# Mutating a minibinder against quinolinate phosphoribosyltransferase

Target, a gammaproteobacterial quinolinate phosphoribosyltransferase sequence: MFDAYLIKENHIIACGGIRQAISTAKQLNPGKPVEVETETLAELEEAISAGADIIMLDNFSLEMMREAVKINAGRAALENSGNITLDNLKECAETGVDYISVGALTKHLKALDLSMRFKS

Starting binder, 94 residues: GPSSGRAAYHIVGDRLRLGPKLGNFNFLRAVLLYYLIIRNNPLSKKEMEALKEEVIAEYRREMGDEADEEDVAELEEALENIRRRRIAARRAAQ

In silico complex, binder last:
């Protein structure tokens, strides 16, 4: 899981599709999990069919995440990516995805309040 | 615990990956809170340690009687890993 080969949108375009990108990644990195970014349920279905190990759900709404979990039926690991905040974390976690990715800076007032408590 | 498939988080580059234990919201919130504060604020090593202890204490308060010592130990390990990576990142940037 930690060392998965991540396939991004520009790599998908360069390979001519999600299936080709996944197949190439598995060939070039045997034994290493393959992770692919998807932006739609159609891309998710293609990634599942092509044997992706981890599928990143990029900018999916909560409703789309729930549908993705249903479609996937446990075949790949699902990772939500997007605008995760302290306010929406619980609902995202409750969709049934396996992972939640956080990489963007967020503006959390409670986080600032906690930090100021330590300084006083 | 060392083990094996129990990682509740992972850092990939500058991203935090939470999971696969997504059922304990207070745990996930504690990890996310610490990560965000540390990433966004220039805390000293001492301040990062103090924040870690306060985040753990708040988790215990939120969980109350449901605070499991294995989960607390796992939380401390996660926060310490985040702290160590932040210190290393600052050292590399100097």
């Amino acid at each position: 899981m930690f060392d998965a080969y991540l396939i991004k949108e520009n790599h998908i375009i360069a390979c001519g599709g999600i299936r080709q990108a996944i197949s190439t990644a598995k060939q070039l990195n045997p034994g290493k999990p393959v992770e692919v970014e998807t932006e739609t349920l159609a891309e998710l279905e293609e990634a599942i069919s092509a044997g992706a190990d981890i599928i990143m759900l990029d900018n999916f709404s909560l409703e789309m995440m729930r549908e993705a979990v249903k479609i996937n039926a446990g075949r790949a690991a699902l990772e939500n990516s997007g605008n995760i905040t302290l306010d929406n974390l619980k609902e995202c976690a409750e969709t049934g995805v396996d992972y939640i990715s956080v990489g963007a800076l967020t503006k959390h007032l409670k986080a600032l309040d906690l930090s100021m408590r330590f300084k006083s | 615990g060392p083990s094996s498939g129990r990682a509740a988080y992972h850092i990939v580059g500058d991203r935090l990956r939470l999971g696969p234990k997504l059922g304990n919201f207070n745990f996930l919130r504690a990890v996310l809170l610490y990560y965000l504060i540390i990433r966004n604020n220039p805390l000293s090593k001492k301040e990062m340690e103090a924040l870690k202890e306060e985040v753990i204490a708040e988790y215990r308060r939120e969980m109350g009687d449901e605070a499991d010592e294995e989960d607390v130990a796992e939380l401390e390990e996660a926060l310490e890993n985040i702290r160590r990576r932040r210190i290393a990142a600052r050292r590399a940037a100097q």

In the starting model, the binder's second strand paired with target Ile100 and Val102, while binder Arg17 formed salt bridges with target Glu35 and Glu79. The binder's first helix covered a hydrophobic surface including target Leu86, Leu89 and Leu114.

All structures and binding changes here were computed by structure prediction, and none was measured. Each round was built on and compared with the current lead, initially the starting binder. Mutated positions always belong to the binder.

## 1. Positions 14, 36 and 61

This round put threonine in place of Asp14, isoleucine in place of Leu36 and lysine in place of Arg61, none of which had steadily touched the target. The predicted hold became much looser. No reliable pose emerged, which the original contacts did not explain.

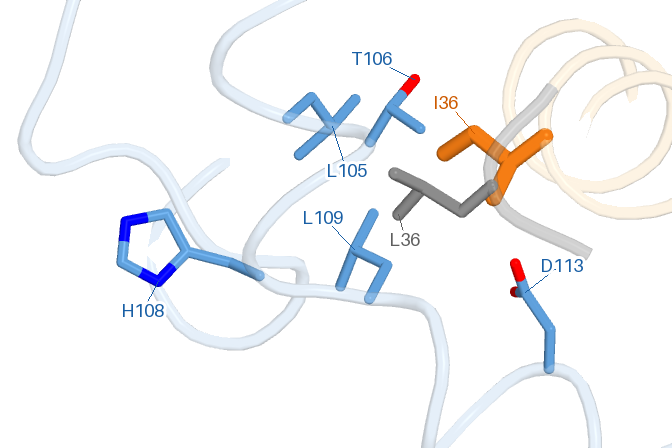
Isoleucine (new, orange) in place of Leu36 (old, gray), with target residues in blue, including Thr106, His108 and Leu109. Each close-up shows one of several predicted models, with close polar atoms joined by dashes; the text goes by what most predictions agree on, which may be fewer bonds.

## 2. Positions 16, 33 and 39

Asparagine went in place of Leu16, isoleucine in place of Leu33 and glutamine in place of Arg39. Respectively, these had paired with target Val102, packed against Leu86 and Leu114, and hydrogen-bonded to the Gly103 backbone. The model suggested far lower affinity. It could not place the binder confidently, perhaps because several anchors were disturbed together.

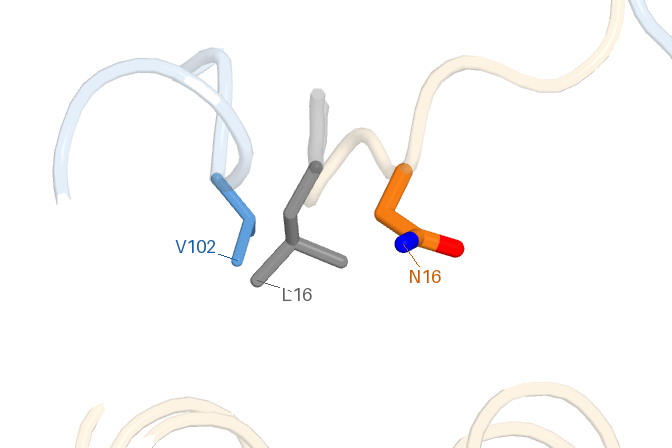
Asparagine in place of Leu16, beside target Val102.

## 3. Position 20

Threonine went in place of Pro20, a loop residue resting on target Tyr99. In the model, this seemed to enhance affinity, and the variant became the current lead.

The pose shifted. Thr20 packed against target Ala93, Asp98, Tyr99 and Ile100, hydrogen-bonded to the Val97 and Asp98 backbones, and paired its own backbone with Asp98. Binder Lys21 also reached the target Gly96 backbone. Threonine offers a hydroxyl and a backbone NH, both absent from proline, which probably let it extend the strand pairing.

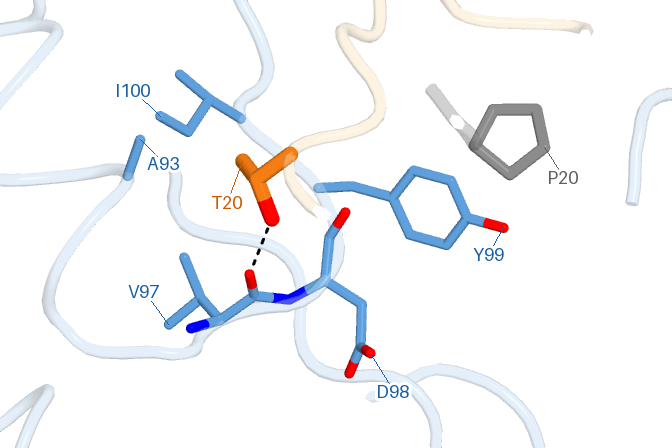
Threonine in place of Pro20, with target Ala93 and Val97 through Ile100.

## 4. Positions 17, 32 and 36

Next came serine in place of Arg17, valine in place of Leu32 and glutamine in place of Leu36. Arg17 had bridged to target Glu35 and Glu79, Leu32 had covered Leu86, Leu89 and Val102, and Leu36 had touched Leu109. Predicted binding suffered badly.

In a shifted pose, Val32 kept its partners and Gln36 added target Thr106, but Ser17 managed only a hydrogen bond to Glu79. The lost salt bridges were a plausible cause, though not isolated.

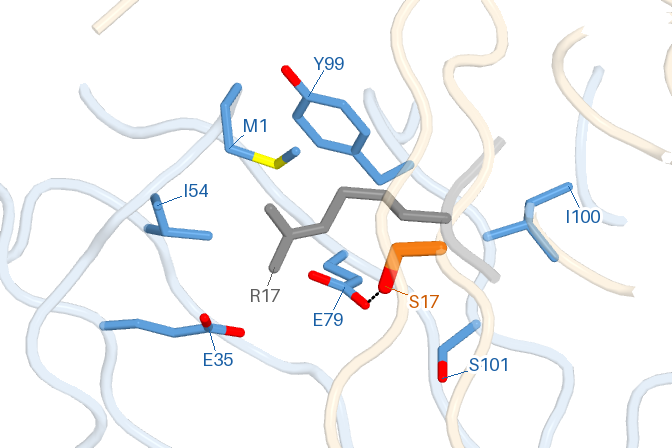
Serine in place of Arg17, near target Glu35, Glu79 and Tyr99.

## 5. Positions 17, 18 and 58

Serine in place of the salt-bridging Arg17 was combined with valine in place of Leu18, the backbone partner of target Ile100, and tyrosine in place of Glu58, which had no lasting contact. The combination was predicted to be highly detrimental. No dependable pose remained, possibly because neighbouring strand anchors both changed.

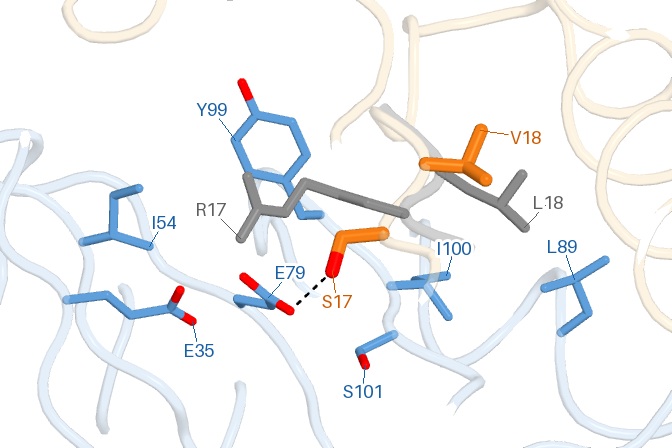
Serine in place of Arg17 and valine in place of Leu18, near target Glu35, Glu79 and Ile100.

## 6. Positions 18 and 29

The mutations were tyrosine in place of Leu18, paired with target Ile100, and serine in place of Arg29, which grazed Leu86 and Leu89. The computed grip weakened sharply. The complex was uncertain, so crowding by tyrosine remained only a guess.

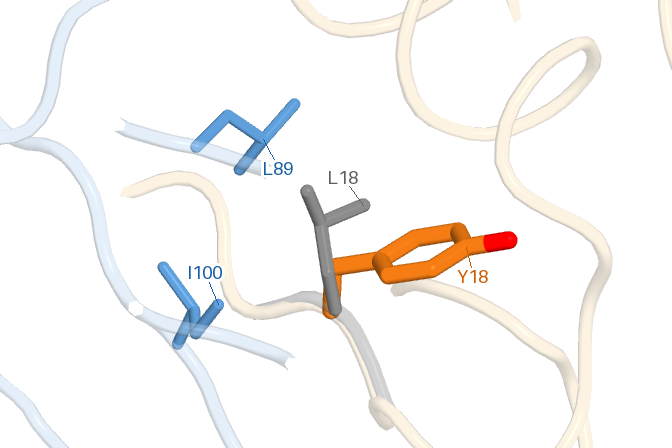
Tyrosine in place of Leu18, with target Leu89 and Ile100.

## 7. Position 16

Tryptophan went in place of Leu16, whose backbone bonded to target Val102. The model put affinity far below the current lead's and found no convincing pose. Since tryptophan can make the same backbone bonds, its bulky side chain probably fitted poorly.

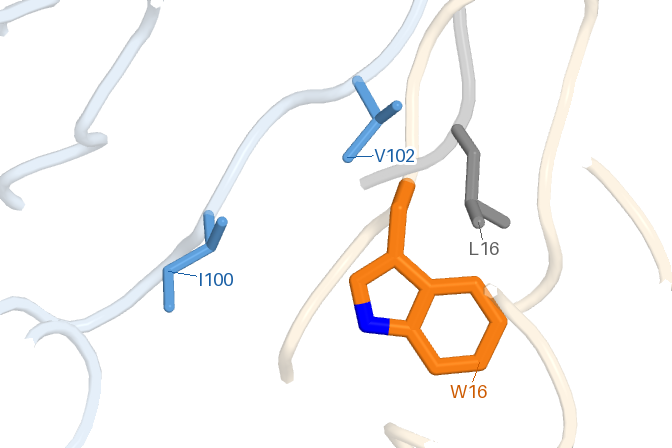
Tryptophan in place of Leu16, overlaid on the earlier pose beside target Ile100 and Val102.

## 8. Positions 15, 18 and 28

This round tried serine in place of Arg15, phenylalanine in place of Leu18 and glutamate in place of Leu28. Arg15 had bridged to target Glu35 and Glu79, Leu18 had paired with Ile100, and Leu28 had brushed Leu89. Computed affinity seemed greatly diminished. No pose was trustworthy; an aromatic ring at 18 or a charge near the hydrophobic surface might have been responsible.

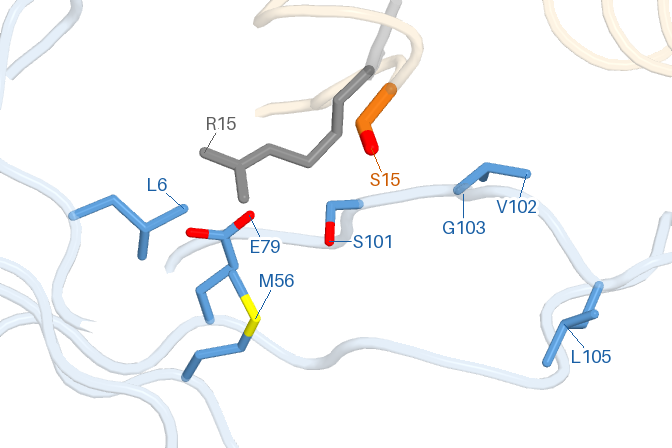
Serine in place of Arg15, near target Glu79, Ser101 and Gly103.

## 9. Position 21

Histidine went in place of Lys21, which hydrogen-bonded to the target Gly96 backbone. This hurt predicted binding. His21 made no stable contact, probably because it lacked lysine's reach. The lead was unchanged.

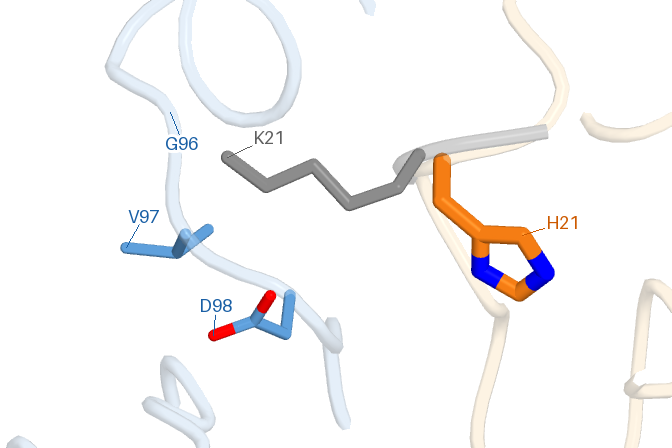
Histidine in place of Lys21, near target Gly96, Val97 and Asp98.

## 10. Positions 20 and 28

Proline returned in place of Thr20, which gripped target Val97 and Asp98, alongside methionine in place of Leu28, which skimmed Leu89. The pair was predicted to be very unfavorable.

The pose moved, Pro20 touched only target Tyr99, and binder Lys21 lost its bond to Gly96. Met28 contributed only glancing contacts. Read with round 3, this pointed to proline.

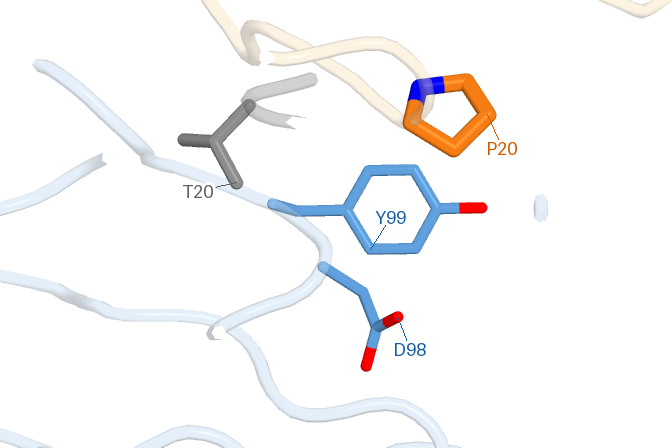
Proline in place of Thr20, beside target Asp98 and Tyr99.

## 11. Positions 15 and 23

Serine went in place of Arg15, which bridged to target Glu35 and Glu79 and leaned on Ser101, and alanine in place of Gly23, which had no steady partner. The modelled hold tightened, and both mutations entered the current lead.

Ser15 only grazed target Val102 and Gly103, and Ala23 made no lasting contact, so contacts did not explain the gain. Alanine may have stiffened the loop, but neither mutation was tested alone. Arg15's salt bridges appeared dispensable in this combination.

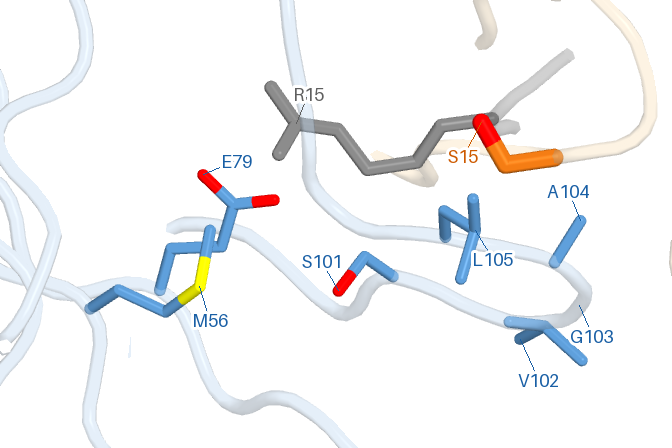
Serine in place of Arg15, with target Glu79, Val102 and Gly103.

## 12. Positions 6, 17 and 21

Lysine went in place of both Arg6, which brushed target Met1, and Arg17, which bridged to Glu35 and Glu79. Asparagine went in place of Lys21, then bonded to target Gly96 and Asp98. The model suggested much lower affinity.

The pose shifted, leaving Lys17 touching only target Tyr99, and Lys6 and Asn21 without steady partners. Binder Thr20 lost its backbone pairing too. Positive charge alone apparently could not reproduce Arg17's salt bridges.

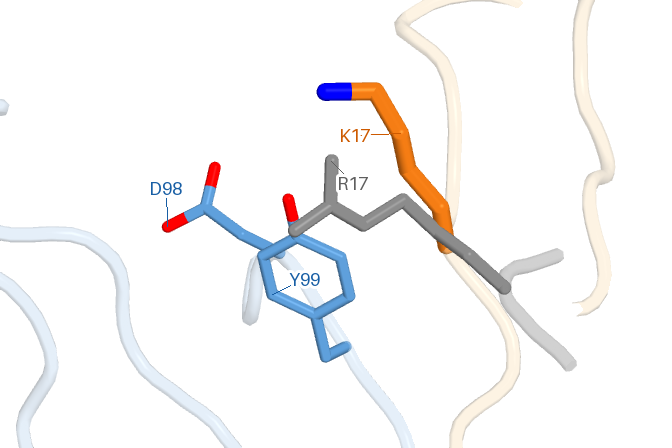
Lysine in place of Arg17, with target Asp98 and Tyr99.

## 13. Positions 15, 20 and 31

This round put threonine in place of Ser15, which grazed target Val102 and Gly103, proline in place of Thr20, bonded to Val97 and Asp98, and methionine in place of the noncontacting Val31. Modelled affinity seemed to fall steeply. Contacts at 15 and 31 were unchanged, while Pro20 again kept only target Tyr99, making it the likeliest cause.

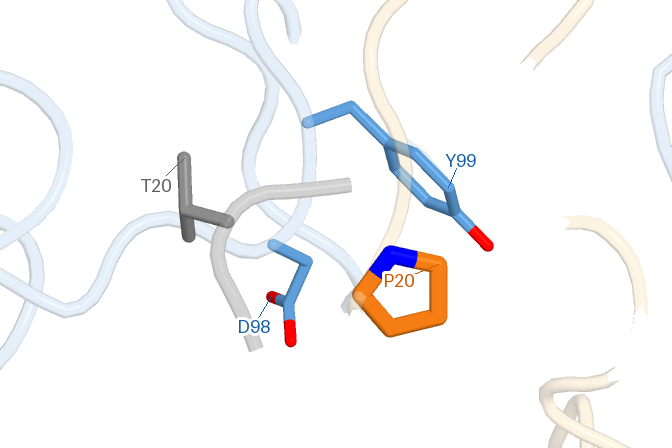
Proline in place of Thr20, near target Asp98 and Tyr99.

## 14. Positions 15 and 38

Threonine in place of the lightly touching Ser15 came with valine in place of Ile38, which had no regular partner. Predicted binding hardly changed, and the lead stayed. Thr15 skimmed target Ser101 through Gly103, and Val38 remained out of contact. Either small hydroxyl side chain seemed acceptable at 15.

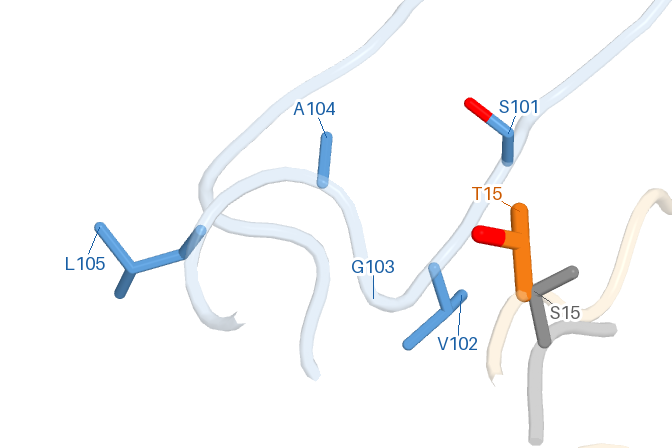
Threonine in place of Ser15, beside target Ser101, Val102 and Gly103.

## 15. Positions 10, 18 and 25

Isoleucine went in place of His10, phenylalanine in place of Leu18 and glutamine in place of Phe25. These had met target Phe2, Ile100, and Leu89 with Lys90, respectively. The set was predicted to be severely detrimental. No credible pose formed, as with earlier Leu18 replacements, although the other mutations could have contributed.

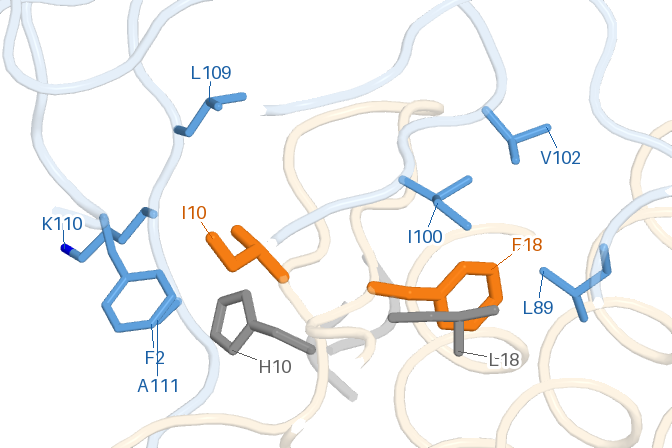
Phenylalanine in place of Leu18 and isoleucine in place of His10, with target Phe2, Leu89 and Ile100.

## 16. Positions 25, 37 and 82

The mutations were isoleucine in place of Phe25, leucine in place of Ile37 and methionine in place of Ile82. Only Phe25 had steady partners in the lead, target Leu89 and Lys90. The computed hold grew tighter, and all three were carried forward.

Ile25 kept those partners, Leu37 packed against target Leu114, and Met82 made no steady contact. Improved hydrophobic fit along the first helix was plausible, but no single mutation could be credited.

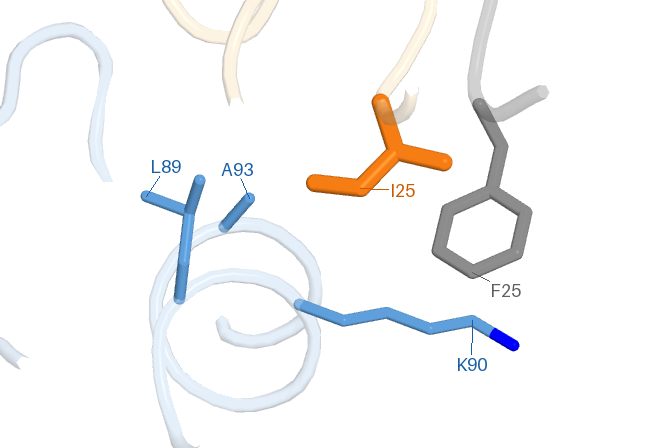
Isoleucine in place of Phe25, near target Leu89, Lys90 and Ala93.

## 17. Positions 18, 29 and 54

Glycine went in place of Leu18, paired with target Ile100, lysine in place of Arg29, grazing Leu86 and Leu89, and arginine in place of Glu54, grazing Phe118. The model indicated far lower affinity. It gave no reliable pose, perhaps because flexible glycine loosened the pairing strand.

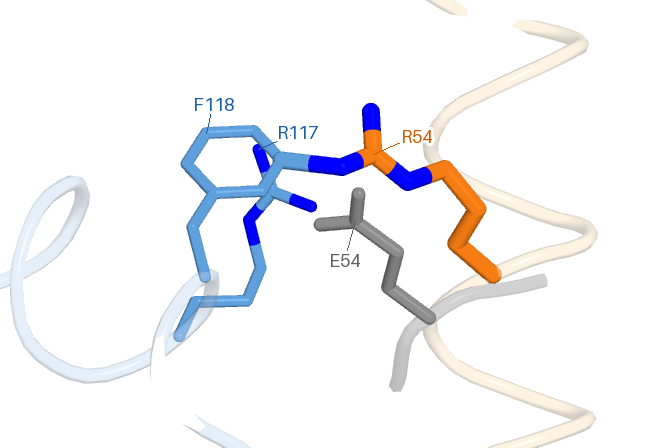
Arginine in place of Glu54, near target Arg117 and Phe118.

## 18. Position 22

Lysine went in place of Leu22, which no longer touched the target steadily. Predicted affinity seemed essentially intact, and the lead was retained. Lys22 also stayed clear, probably explaining the tolerance, although binder Leu33 lost contact with target Phe118.

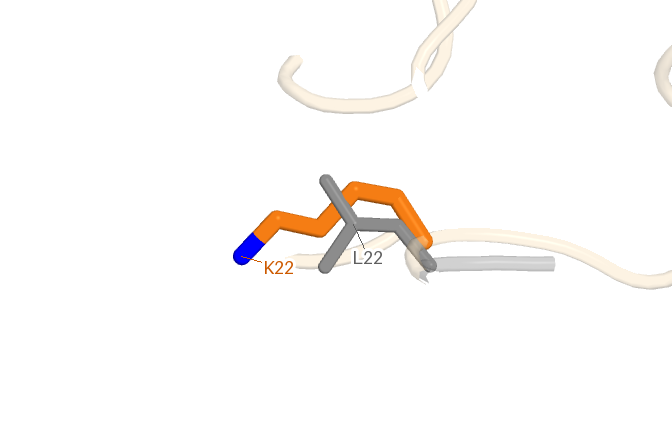
Lysine in place of Leu22, with no target residue close enough to draw.

## 19. Positions 16, 19 and 25

Phenylalanine went in place of Leu16, glutamine in place of Gly19 and tyrosine in place of Ile25. Leu16 had paired with target Val102, Gly19 had brushed Asp98 and Tyr99, and Ile25 had met Leu89 and Lys90. Together they greatly hurt predicted binding.

Phe16 kept its pairing and added packing on target Val102, Gln19 rested on Tyr99, and Tyr25 kept its partners. Binder Leu33 lost target Phe118. These contacts did not readily explain so large a drop.

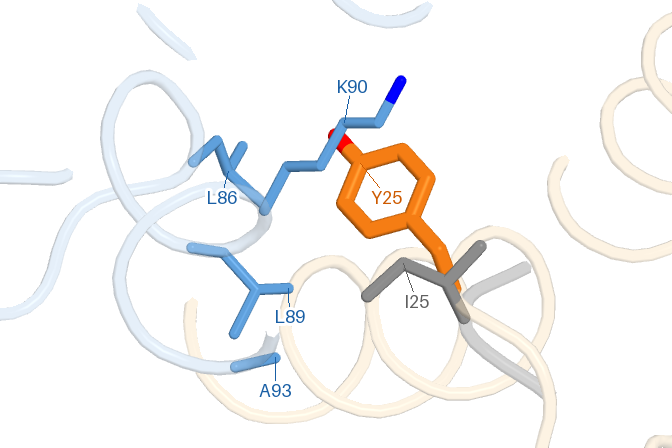
Tyrosine in place of Ile25, near target Leu86, Leu89 and Lys90.

## What the predictions favor

The best design came from round 16, carrying Ser15, Thr20, Ala23, Ile25, Leu37 and Met82. It had a confidently modelled interface and was predicted to bind far better than the start.

Final sequence: GPSSGRAAYHIVGDSLRLGTKLANINFLRAVLLYYLLIRNNPLSKKEMEALKEEVIAEYRREMGDEADEEDVAELEEALENMRRRRIAARRAAQ

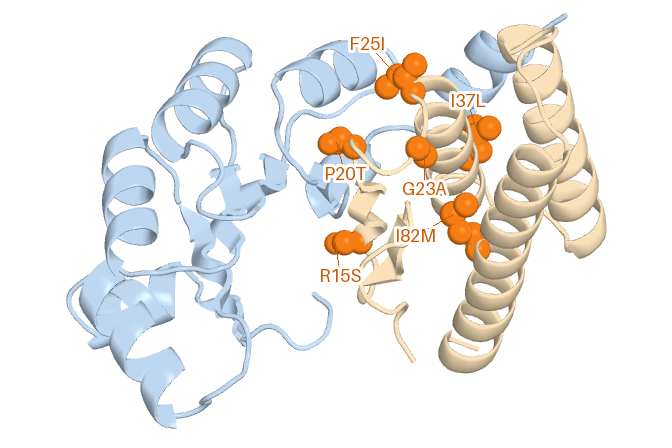
The final complex, with the target pale blue, the binder pale orange and side chains differing from the start as orange spheres.

The predictions favored a binder strand paired with target Ile100 and Val102 through Leu18 and Leu16, extended by Thr20 bonding to the Val97 and Asp98 backbones. Long basic side chains suited the acidic sites: binder Arg17 for target Glu35 and Glu79, and binder Lys21 for target Asp98 and the Gly96 backbone. Aliphatic binder residues at 25, 32, 33, 36 and 37 covered target Leu86, Leu89, Leu109, Leu114 and Phe118. Binder position 15 accepted serine or threonine, and 22 tolerated lysine.

The clearest things to avoid were proline at 20, tryptophan at 16 and histidine at 21. Every variant replacing Arg17 or Leu18 was also predicted to bind much worse, so the predictions favored keeping both, although neither was mutated alone.